What Makes a Minibinder Suit a FabZ Family Protein

Our target is a 3-hydroxyacyl-ACP dehydratase FabZ family protein from Paraburkholderia nemoris.

The target sequence: MAAVAAAFEPRADGVEVLAEARSAETLHFELRVPPTLVHFAGHFPGLPILPGVVQVHWAMHLAAEHVPAVRTLASVDRLKFMAPVPPGAVLNLTLAHDAARGRVQFAYRLSGRECASGVIVYREPA

The starting binder, which is our first lead: SAFRAFLRREMRFLAVIRGVDVPEDPQALYRTVREAFGEDEFRALFNLPSPEGIERIDREIEALAQ

Co-folded model of the target and the binder:
């Protein structure tokens, strides 16, 4: 099964984009984690937290909407998850595009502290 | 279960983001993903504070192969 195209499809249980802004090669998003996200079901009794993998999904989807070249994906590298994200949280996501290297760096901040980051690496289309 | 469906979807996603093959067989897929990510990295992706959380995922994936 070819899953690369599916990795960029919008999720049915997606994030709520509250605001979007651009500054040079960097996109800024204010995102609200829906309190009803199914991803919280079945996770740690008494401690609902957003999985890191969902944060990667959202970053990739938003990156692909603004930098279509990421769809020729090579990998997502340097993944770091530093703090838990509860339901209803408001996250600040930055996407910094380095076109010369074929990279989009993403970083999530919660209450001023970085909680996740990574690098989307793509190949130039032939 | 919702968690089980979530796991299957996310294992395919993880294989894609590491640029590795995406086997159709759920056990092969899971094994490939586990080899592509270090244990600490894998636990962080699913917000698992201890190795016991991985054992739970192992059981859920085994159930998918049934």
């Amino acid at each position: 099964m070819a899953a690369v195209a599916a990795a960029f499809e919008p999720r049915a249980d997606g994030v709520e984009v509250l605001a979007e802004a651009r500054s040079a090669e960097t996109l800024h998003f204010e995102l609200r984690v829906p309190p009803t996200l199914v991803h919280f079901a079945g996770h740690f009794p008494g401690l609902p937290i957003l999985p890191g993998v969902v944060q990667v999904h959202w970053a990739m989807h938003l990156a692909a909407e603004h930098v279509p070249a990421v769809r020729t994906l090579a990998s997502v590298d340097r993944l770091k998850f530093m703090a838990p994200v509860p339901p209803g949280a408001v996250l600040n996501l930055t996407l910094a595009h380095d076109a010369a290297r074929g990279r989009v760096q993403f970083a999530y901040r919660l209450s001023g502290r970085e909680c996740a980051s990574g690098v989307i690496v793509y190949r130039e289309p032939a | 279960s919702a968690f089980r469906a979530f796991l299957r979807r996310e294992m395919r996603f993880l294989a894609v983001i590491r640029g590795v093959d995406v086997p159709e067989d759920p056990q092969a897929l899971y094994r490939t993903v586990r080899e592509a990510f270090g244990e600490d990295e894998f636990r962080a992706l699913f917000n698992l504070p201890s190795p016991e959380g991985i054992e739970r995922i192992d059981r859920e994936i085994e159930a998918l192969a049934q």

Every structure and every effect on binding we discuss is a computed prediction, not a measurement.

Trial 1. We begin with glutamate in place of the binder's Arg9, and binding to the target is presumably much reduced. Arg9, in the first helix, lies against the target's Arg11, so we might expect an acid to turn repulsion into attraction. Yet the variant has no reliable docked structure, which leaves us no new contacts to explain the loss.

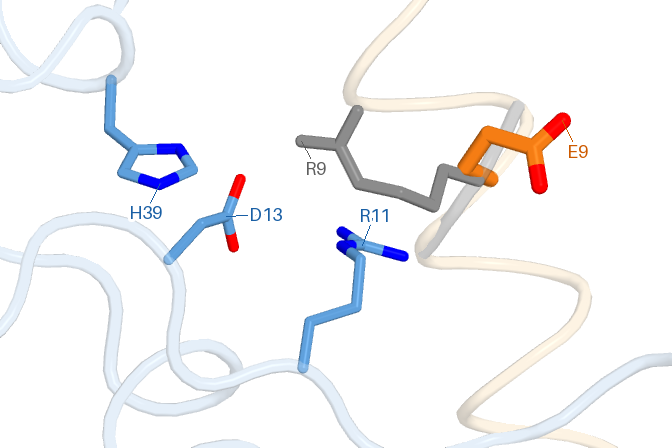
Glutamate in place of binder Arg9 near target Arg11, Asp13 and His39, with the old side chain gray, the new one orange and the target's residues blue. Here and below, any dashes link polar atoms that lie close in one sampled model; a bond that most other predictions lack is treated as absent in the text.

Trial 2. The variant with aspartate in place of Glu41 and tyrosine in place of Leu48 is predicted to associate less readily than the current lead. Glu41, in the third helix, only grazes the target's Leu79, and aspartate makes no lasting contact. Tyrosine, in the following loop, rests on the target's Phe44 as leucine does. Elsewhere, the binder's Glu10 loses its salt bridge to Arg11, and its Asn47 leaves Ile49. We cannot tell which mutation is responsible.

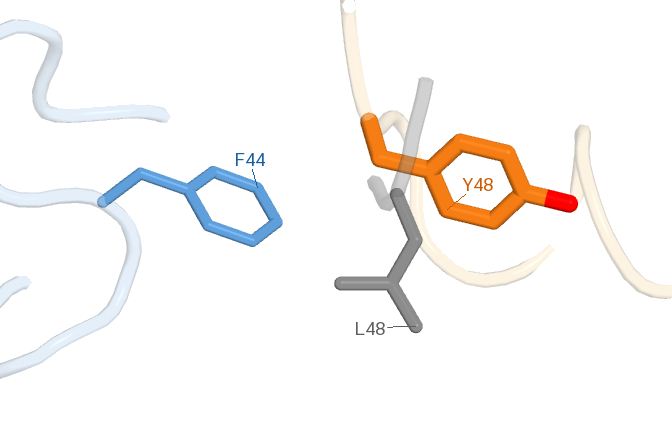
Tyrosine in place of binder Leu48, beside target Phe44.

Trial 3. Next, tyrosine in place of Arg18: a much worse binder, by prediction. From the first helix, Arg18 donates a hydrogen bond to the backbone of the target's Val76, in a strand. A rigid aromatic ring may be a poor substitute for that long, flexible donor, but the variant cannot be placed on the target with confidence, so this is only a guess.

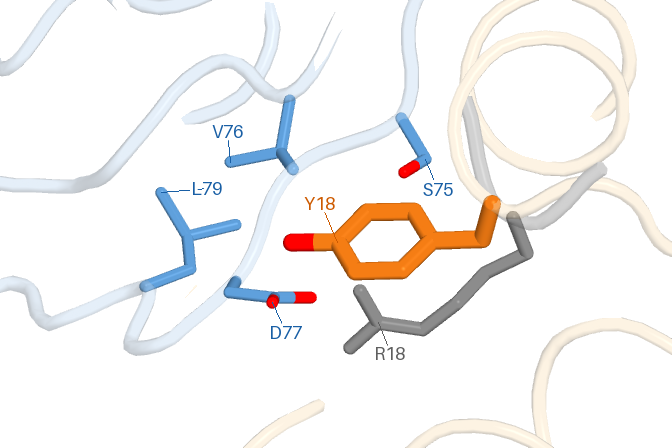
Tyrosine in place of binder Arg18, near target Ser75, Val76, Asp77 and Leu79.

Trial 4. With glycine in place of Asn47 and threonine in place of Pro49, binding is presumably greatly enhanced. Both positions are in the loop after the third helix. Asn47 rests on the target's Ile49 and Pro51 and hydrogen bonds to the backbone of Leu50, whereas glycine merely brushes the first two. The binder's Pro49 has no steady contact, but threonine lies against Ile49 and hydrogen bonds to the backbone of the target's Leu47.

The binder also shifts. Its Phe3 reaches the target's Phe44, its Phe13 reaches Phe8, and its Ala44 gains a backbone hydrogen bond with Gly52, while the Glu10 salt bridge and contacts with target Val53 and Val54 from Phe46 and Phe6 go. Perhaps the altered loop lets the binder seat better, though we cannot divide the credit here. Both mutations go forward in our new lead.

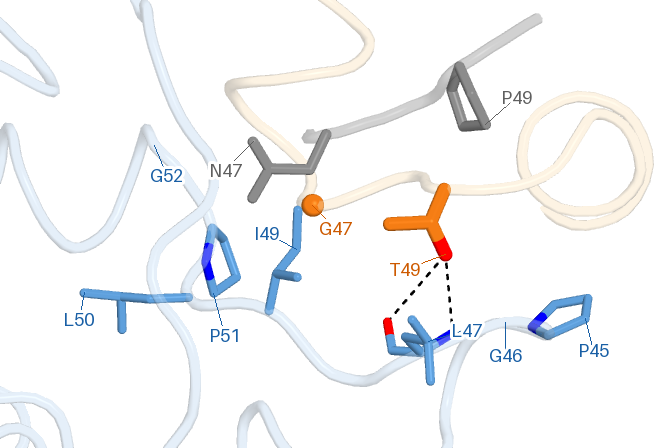
Glycine and threonine in place of binder Asn47 and Pro49, near target Leu47, Ile49, Leu50 and Pro51.

Trial 5. The variant with glutamine in place of Phe46 and alanine in place of Gly47 is expected to associate far less readily than the current lead. Both original residues touch the target only lightly, Phe46 at Phe44 and Pro51, and Gly47 at Ile49 and Pro51. No dependable complex emerges for the variant. The missing ring could be disruptive, or the added methyl group, or both.

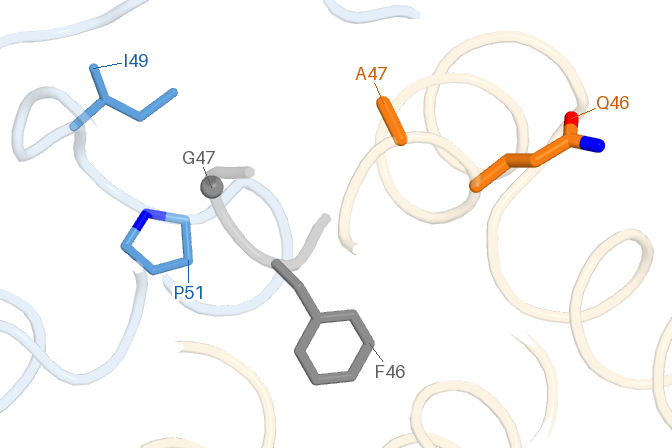
Glutamine and alanine in place of binder Phe46 and Gly47, laid onto the earlier design's pose near target Ile49 and Pro51.

Trial 6. Leucine in place of Ile17: a far weaker predicted binder. Ile17, in the first helix, sits against the target's Met60 and Val76 and shares a backbone hydrogen bond with Val76. Leucine keeps all of that, and the only loss is a distant one, between the binder's Ile57 and the target's Phe44. Isoleucine's shape may matter, but the contacts do not account for so large a drop.

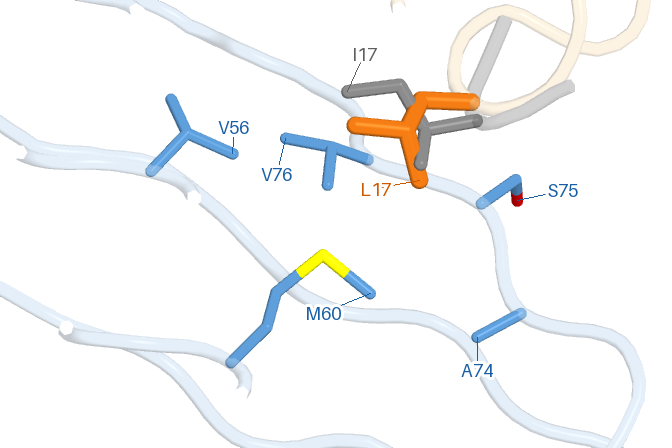
Leucine in place of binder Ile17, near target Val56, Met60 and Val76.

Trial 7. With isoleucine in place of Leu45, binding is presumably sharply reduced. Leu45, in the third helix, hydrogen bonds through its backbone to the target's Gly52 and Val53, and nestles against both and against Phe81. The variant finds no convincing position on the target. Isoleucine is just as large and oily as leucine, so I infer that this site depends on exact shape.

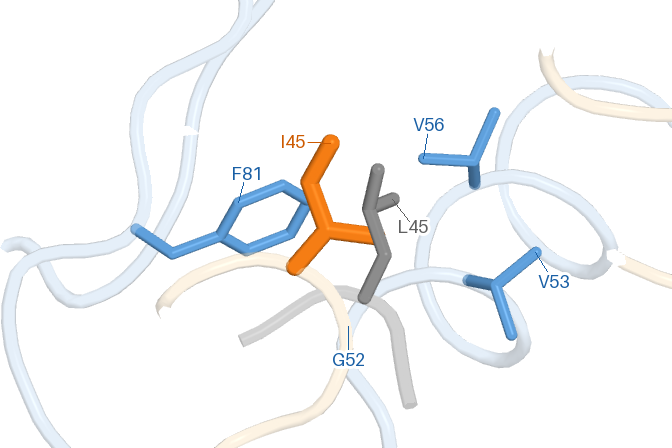
Isoleucine in place of binder Leu45, near target Gly52, Val53 and Phe81.

Trial 8. The variant with lysine in place of Arg56 is predicted to associate about as readily as the current lead. From the fourth helix, either residue hydrogen bonds to the backbone of the target's His43. Arginine also leans on that histidine, but the extra contact seems dispensable so long as a long donor reaches the backbone. We keep arginine.

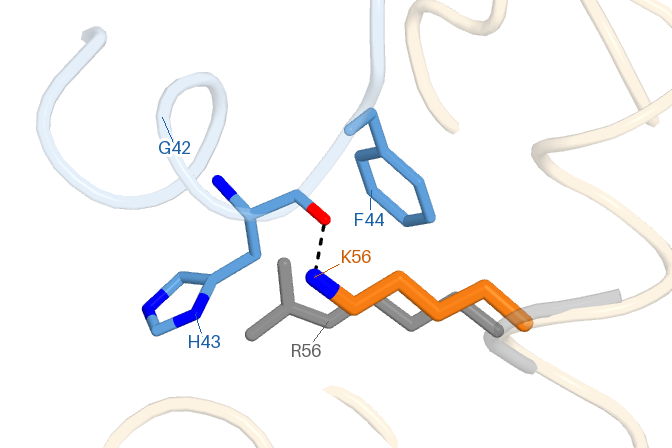
Lysine in place of binder Arg56, near target Gly42, His43 and Phe44.

Trial 9. Methionine in place of Glu41: a better binder in the model. Where glutamate hardly reaches the target's Leu79, methionine settles against both Leu79 and Phe81. A long, flexible, nonpolar side chain plausibly suits this hydrophobic patch better than an acid does, which also fits the lack of steady contact for aspartate in trial 2. Met41 joins the current lead.

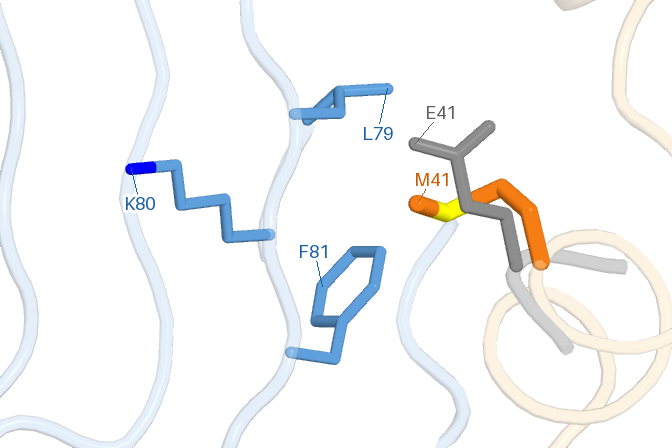
Methionine in place of binder Glu41, near target Leu79, Lys80 and Phe81.

Trial 10. With arginine in place of Gln27, binding is presumably enhanced. This position is in the second helix, and neither residue makes a lasting contact with the target. The one difference at the interface is that the binder's Phe13 comes off the target's Met60, so the contacts do not explain the gain. Arg27 goes forward in the current lead.

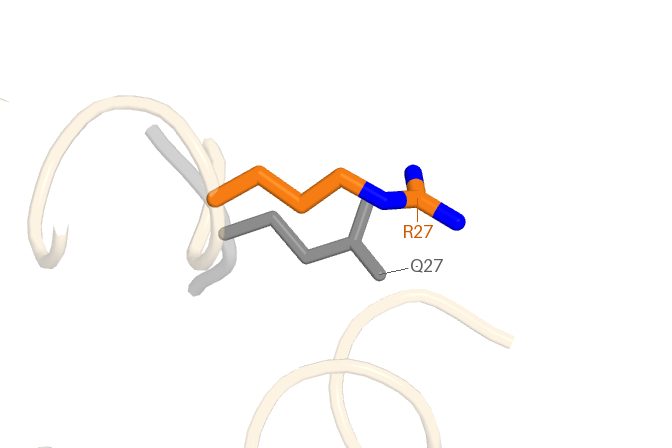
Arginine in place of binder Gln27, with no target residue close enough to be drawn.

Trial 11. The variant with valine in place of Gly47 is computed to associate much less readily than the current lead. Glycine only skims the target's Ile49, Pro51 and Gly52, while valine presses on the first two. But the binder's Leu48 leaves the target's Phe44, and its Thr49 loses the hydrogen bond to Leu47. Its Arg12 also leaves Ala7, although its Phe6 gains Phe44. A side chain here appears to disturb the neighboring loop contacts.

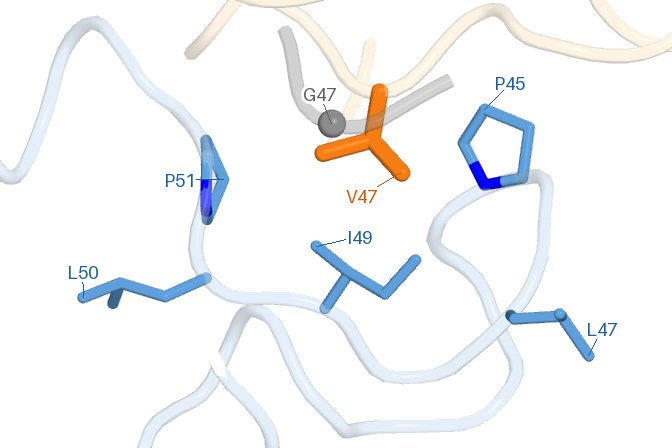
Valine in place of binder Gly47, near target Leu47, Ile49 and Pro51.

Trial 12. Glutamine in place of Ile17: a far poorer binder, as modelled. Glutamine keeps the target's Met60, touches Ser75 and hydrogen bonds to the backbone of Ala74. It gives up isoleucine's contacts with Phe8 and Val76, including the backbone hydrogen bond, and the binder's Val16 and Leu45 slip off the target's Val4 and Gly52. A polar amide probably suits this oily site badly. Since leucine also fares poorly, the site seems to want isoleucine's particular shape as well.

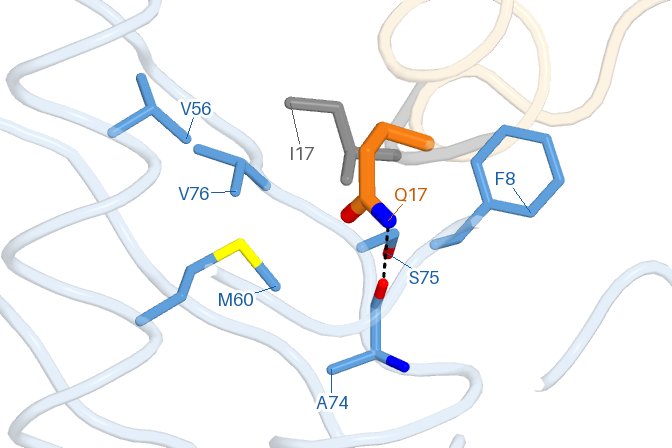
Glutamine in place of binder Ile17, near target Phe8, Met60, Ala74, Ser75 and Val76.

Trial 13. With glutamate in place of Phe3, binding is presumably reduced. Near the start of the first helix, Phe3 lies against two target rings, His43 and Phe44, and glutamate keeps only His43. The binder's Phe6 picks up Phe44 and its Arg56 picks up Pro45, but these apparently do not make up for trading an aromatic face for a charge.

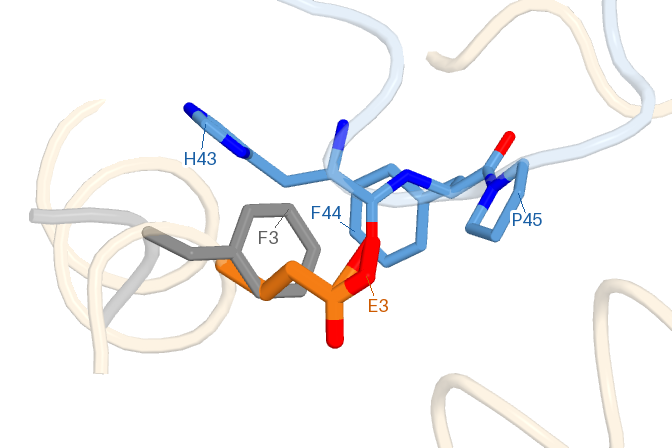
Glutamate in place of binder Phe3, near target His43, Phe44 and Pro45.

Trial 14. The variant with leucine in place of Val16 and tyrosine in place of Ser50 is predicted to associate far less readily than the current lead. Leucine, in the first helix, meets the same target residues as valine: Val4, Ala7 and Phe8. Tyrosine, in the loop, grazes Pro45 as serine does. Meanwhile the fourth helix loses two contacts, Glu52 with the target's Pro45 and Ile57 with Phe44. Added bulk may unseat that helix, but we cannot blame either mutation alone.

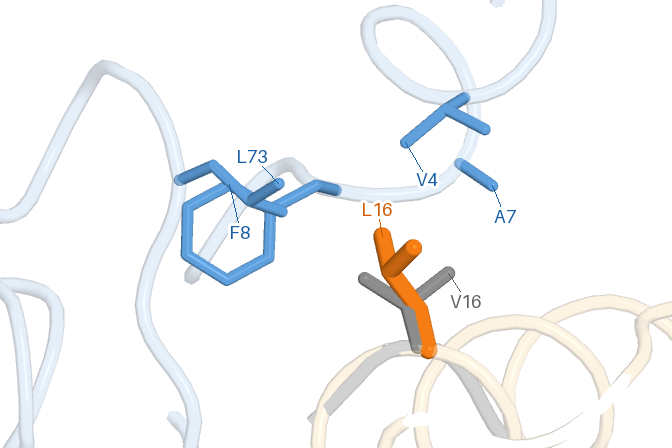
Leucine in place of binder Val16, near target Val4, Ala7, Phe8 and Leu73.

Trial 15. Tyrosine in place of Leu45: a much weaker binder, according to the prediction. Leucine fits against the target's Gly52, Val53 and Phe81 and makes two backbone hydrogen bonds, whereas the variant yields no trustworthy complex. With both an isomer and a larger ring faring so poorly, the likely reading is a snug site matched to leucine.

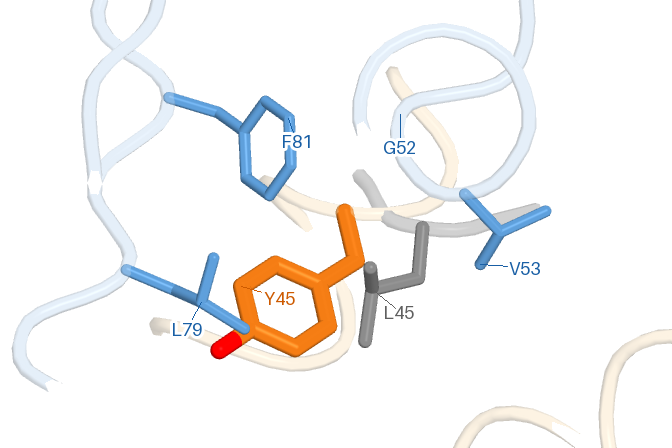
Tyrosine in place of binder Leu45, near target Gly52, Val53, Leu79 and Phe81.

Trial 16. With leucine in place of Gly47, binding is presumably greatly reduced. Glycine's light touch becomes firm contact with the target's Ile49, Leu50 and Pro51, and the binder's Phe6, Phe13 and Phe37 gain contacts too. However, its Thr49 loses both the hydrogen bond to the target's Leu47 and its hold on Ile49, and its Arg12 leaves Ala7. As with valine, the added contacts seem to come at the loop's expense.

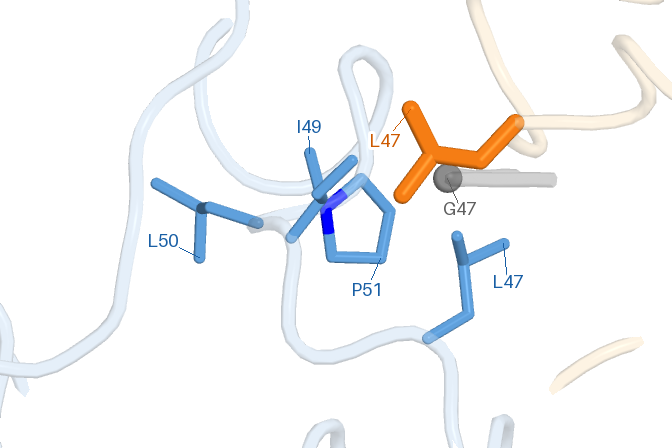
Leucine in place of binder Gly47, near target Leu47, Ile49, Leu50 and Pro51.

Trial 17. The variant with asparagine in place of Gly47, restoring the starting residue, is expected to associate less readily than the current lead. Asparagine rests on the target's Pro51 and hydrogen bonds to the backbone of Leu47 and Ile49. Yet the binder's Thr49 again loses its own bond to Leu47, its Leu48 leaves Phe44, and its Phe3 trades His43 for Pro45. The new hydrogen bonds may soften the cost relative to valine and leucine. This trial isolates glycine's contribution: with Thr49 present, it is favored over asparagine.

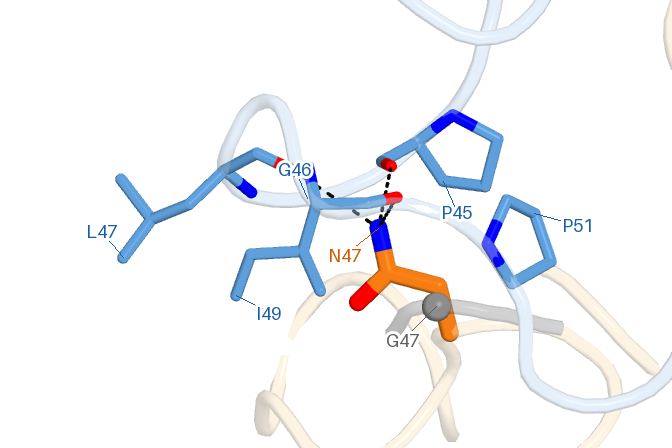
Asparagine in place of binder Gly47, near target Leu47, Ile49 and Pro51.

Trial 18. Aspartate in place of Glu52: essentially no change in predicted binding. From the fourth helix, the shorter acid rests against the target's Pro45 just as glutamate does, which suggests that this contact does not need the extra length. The current lead stands.

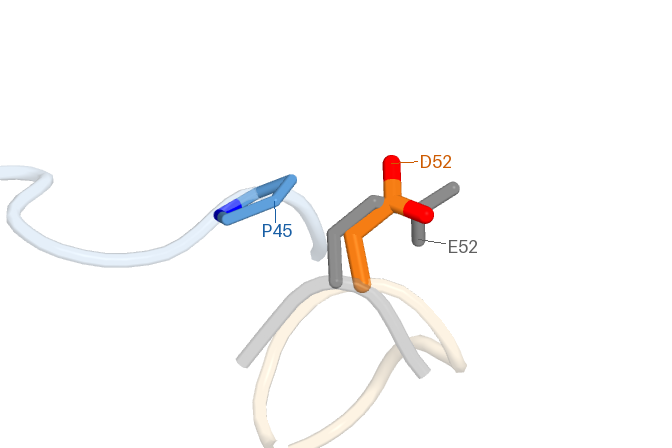
Aspartate in place of binder Glu52, beside target Pro45.

Trial 19. With lysine in place of Glu52, binding is presumably maintained. Lysine also lies against the target's Pro45, and the binder's Ser50 now joins it there. Proline is uncharged, which may be why two acids and a base serve about equally well. We keep glutamate.

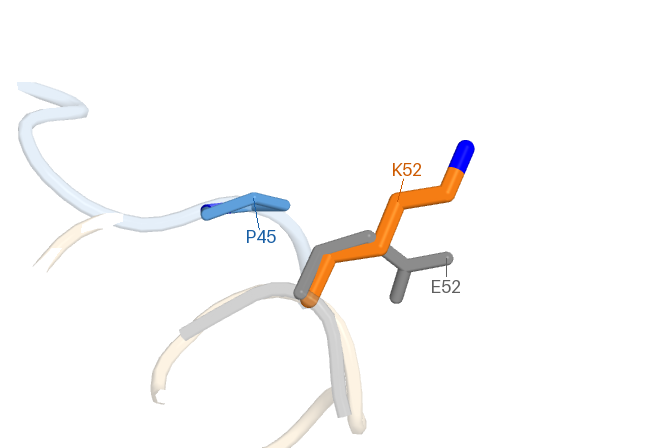
Lysine in place of binder Glu52, beside target Pro45.

Our best design overall is the lead from trial 10, carrying Arg27, Met41, Gly47 and Thr49. Its modelled interface is confident, and it is predicted to bind far better than the starting design.

The final sequence: SAFRAFLRREMRFLAVIRGVDVPEDPRALYRTVREAFGEDMFRALFGLTSPEGIERIDREIEALAQ

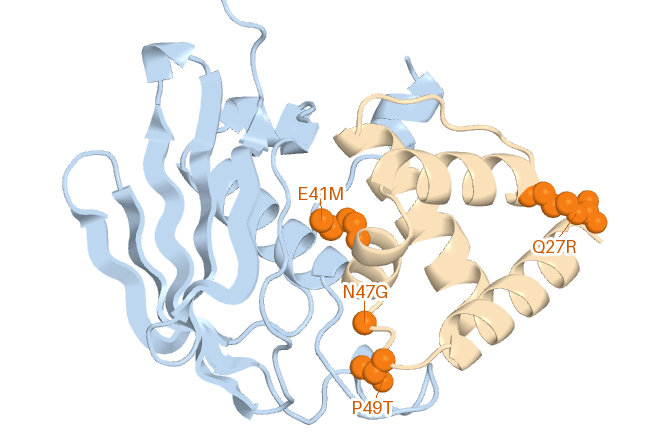
The whole final complex, with the target pale blue, the binder pale orange and the side chains that differ from the start as orange spheres.

So what does this target want? The predictions favor closely fitted nonpolar side chains, supported by hydrogen bonds to the target's backbone. In the binder's first helix, they favor an aromatic ring at position 3, against the target's His43 and Phe44, and isoleucine at 17, against Phe8, Met60 and Val76. The binder's Phe6, Glu10, Phe13, Leu14 and Val16 fill out that face, though none is tested alone. In the third helix, they favor leucine at 45, against the target's Gly52, Val53 and Phe81, and a long nonpolar residue such as methionine at 41, reaching Leu79 and Phe81.

In the loop, the predictions favor glycine at 47, apparently so that the binder's Thr49 can hydrogen bond to the target's Leu47 while its Leu48 rests on Phe44. The fourth helix is more forgiving where tested: arginine or lysine can serve the target's His43 backbone from position 56, and position 52 accepts either charge. Arginine is also preferred at 9, 18 and 27, for reasons that remain uncertain.

What the predictions advise against is a side chain at 47, an acid at 3 or 9, a polar residue at 17, and tyrosine at 18 or 45. They also warn against assuming that leucine and isoleucine are interchangeable, since at both 17 and 45 that small swap brings a large loss in predicted binding.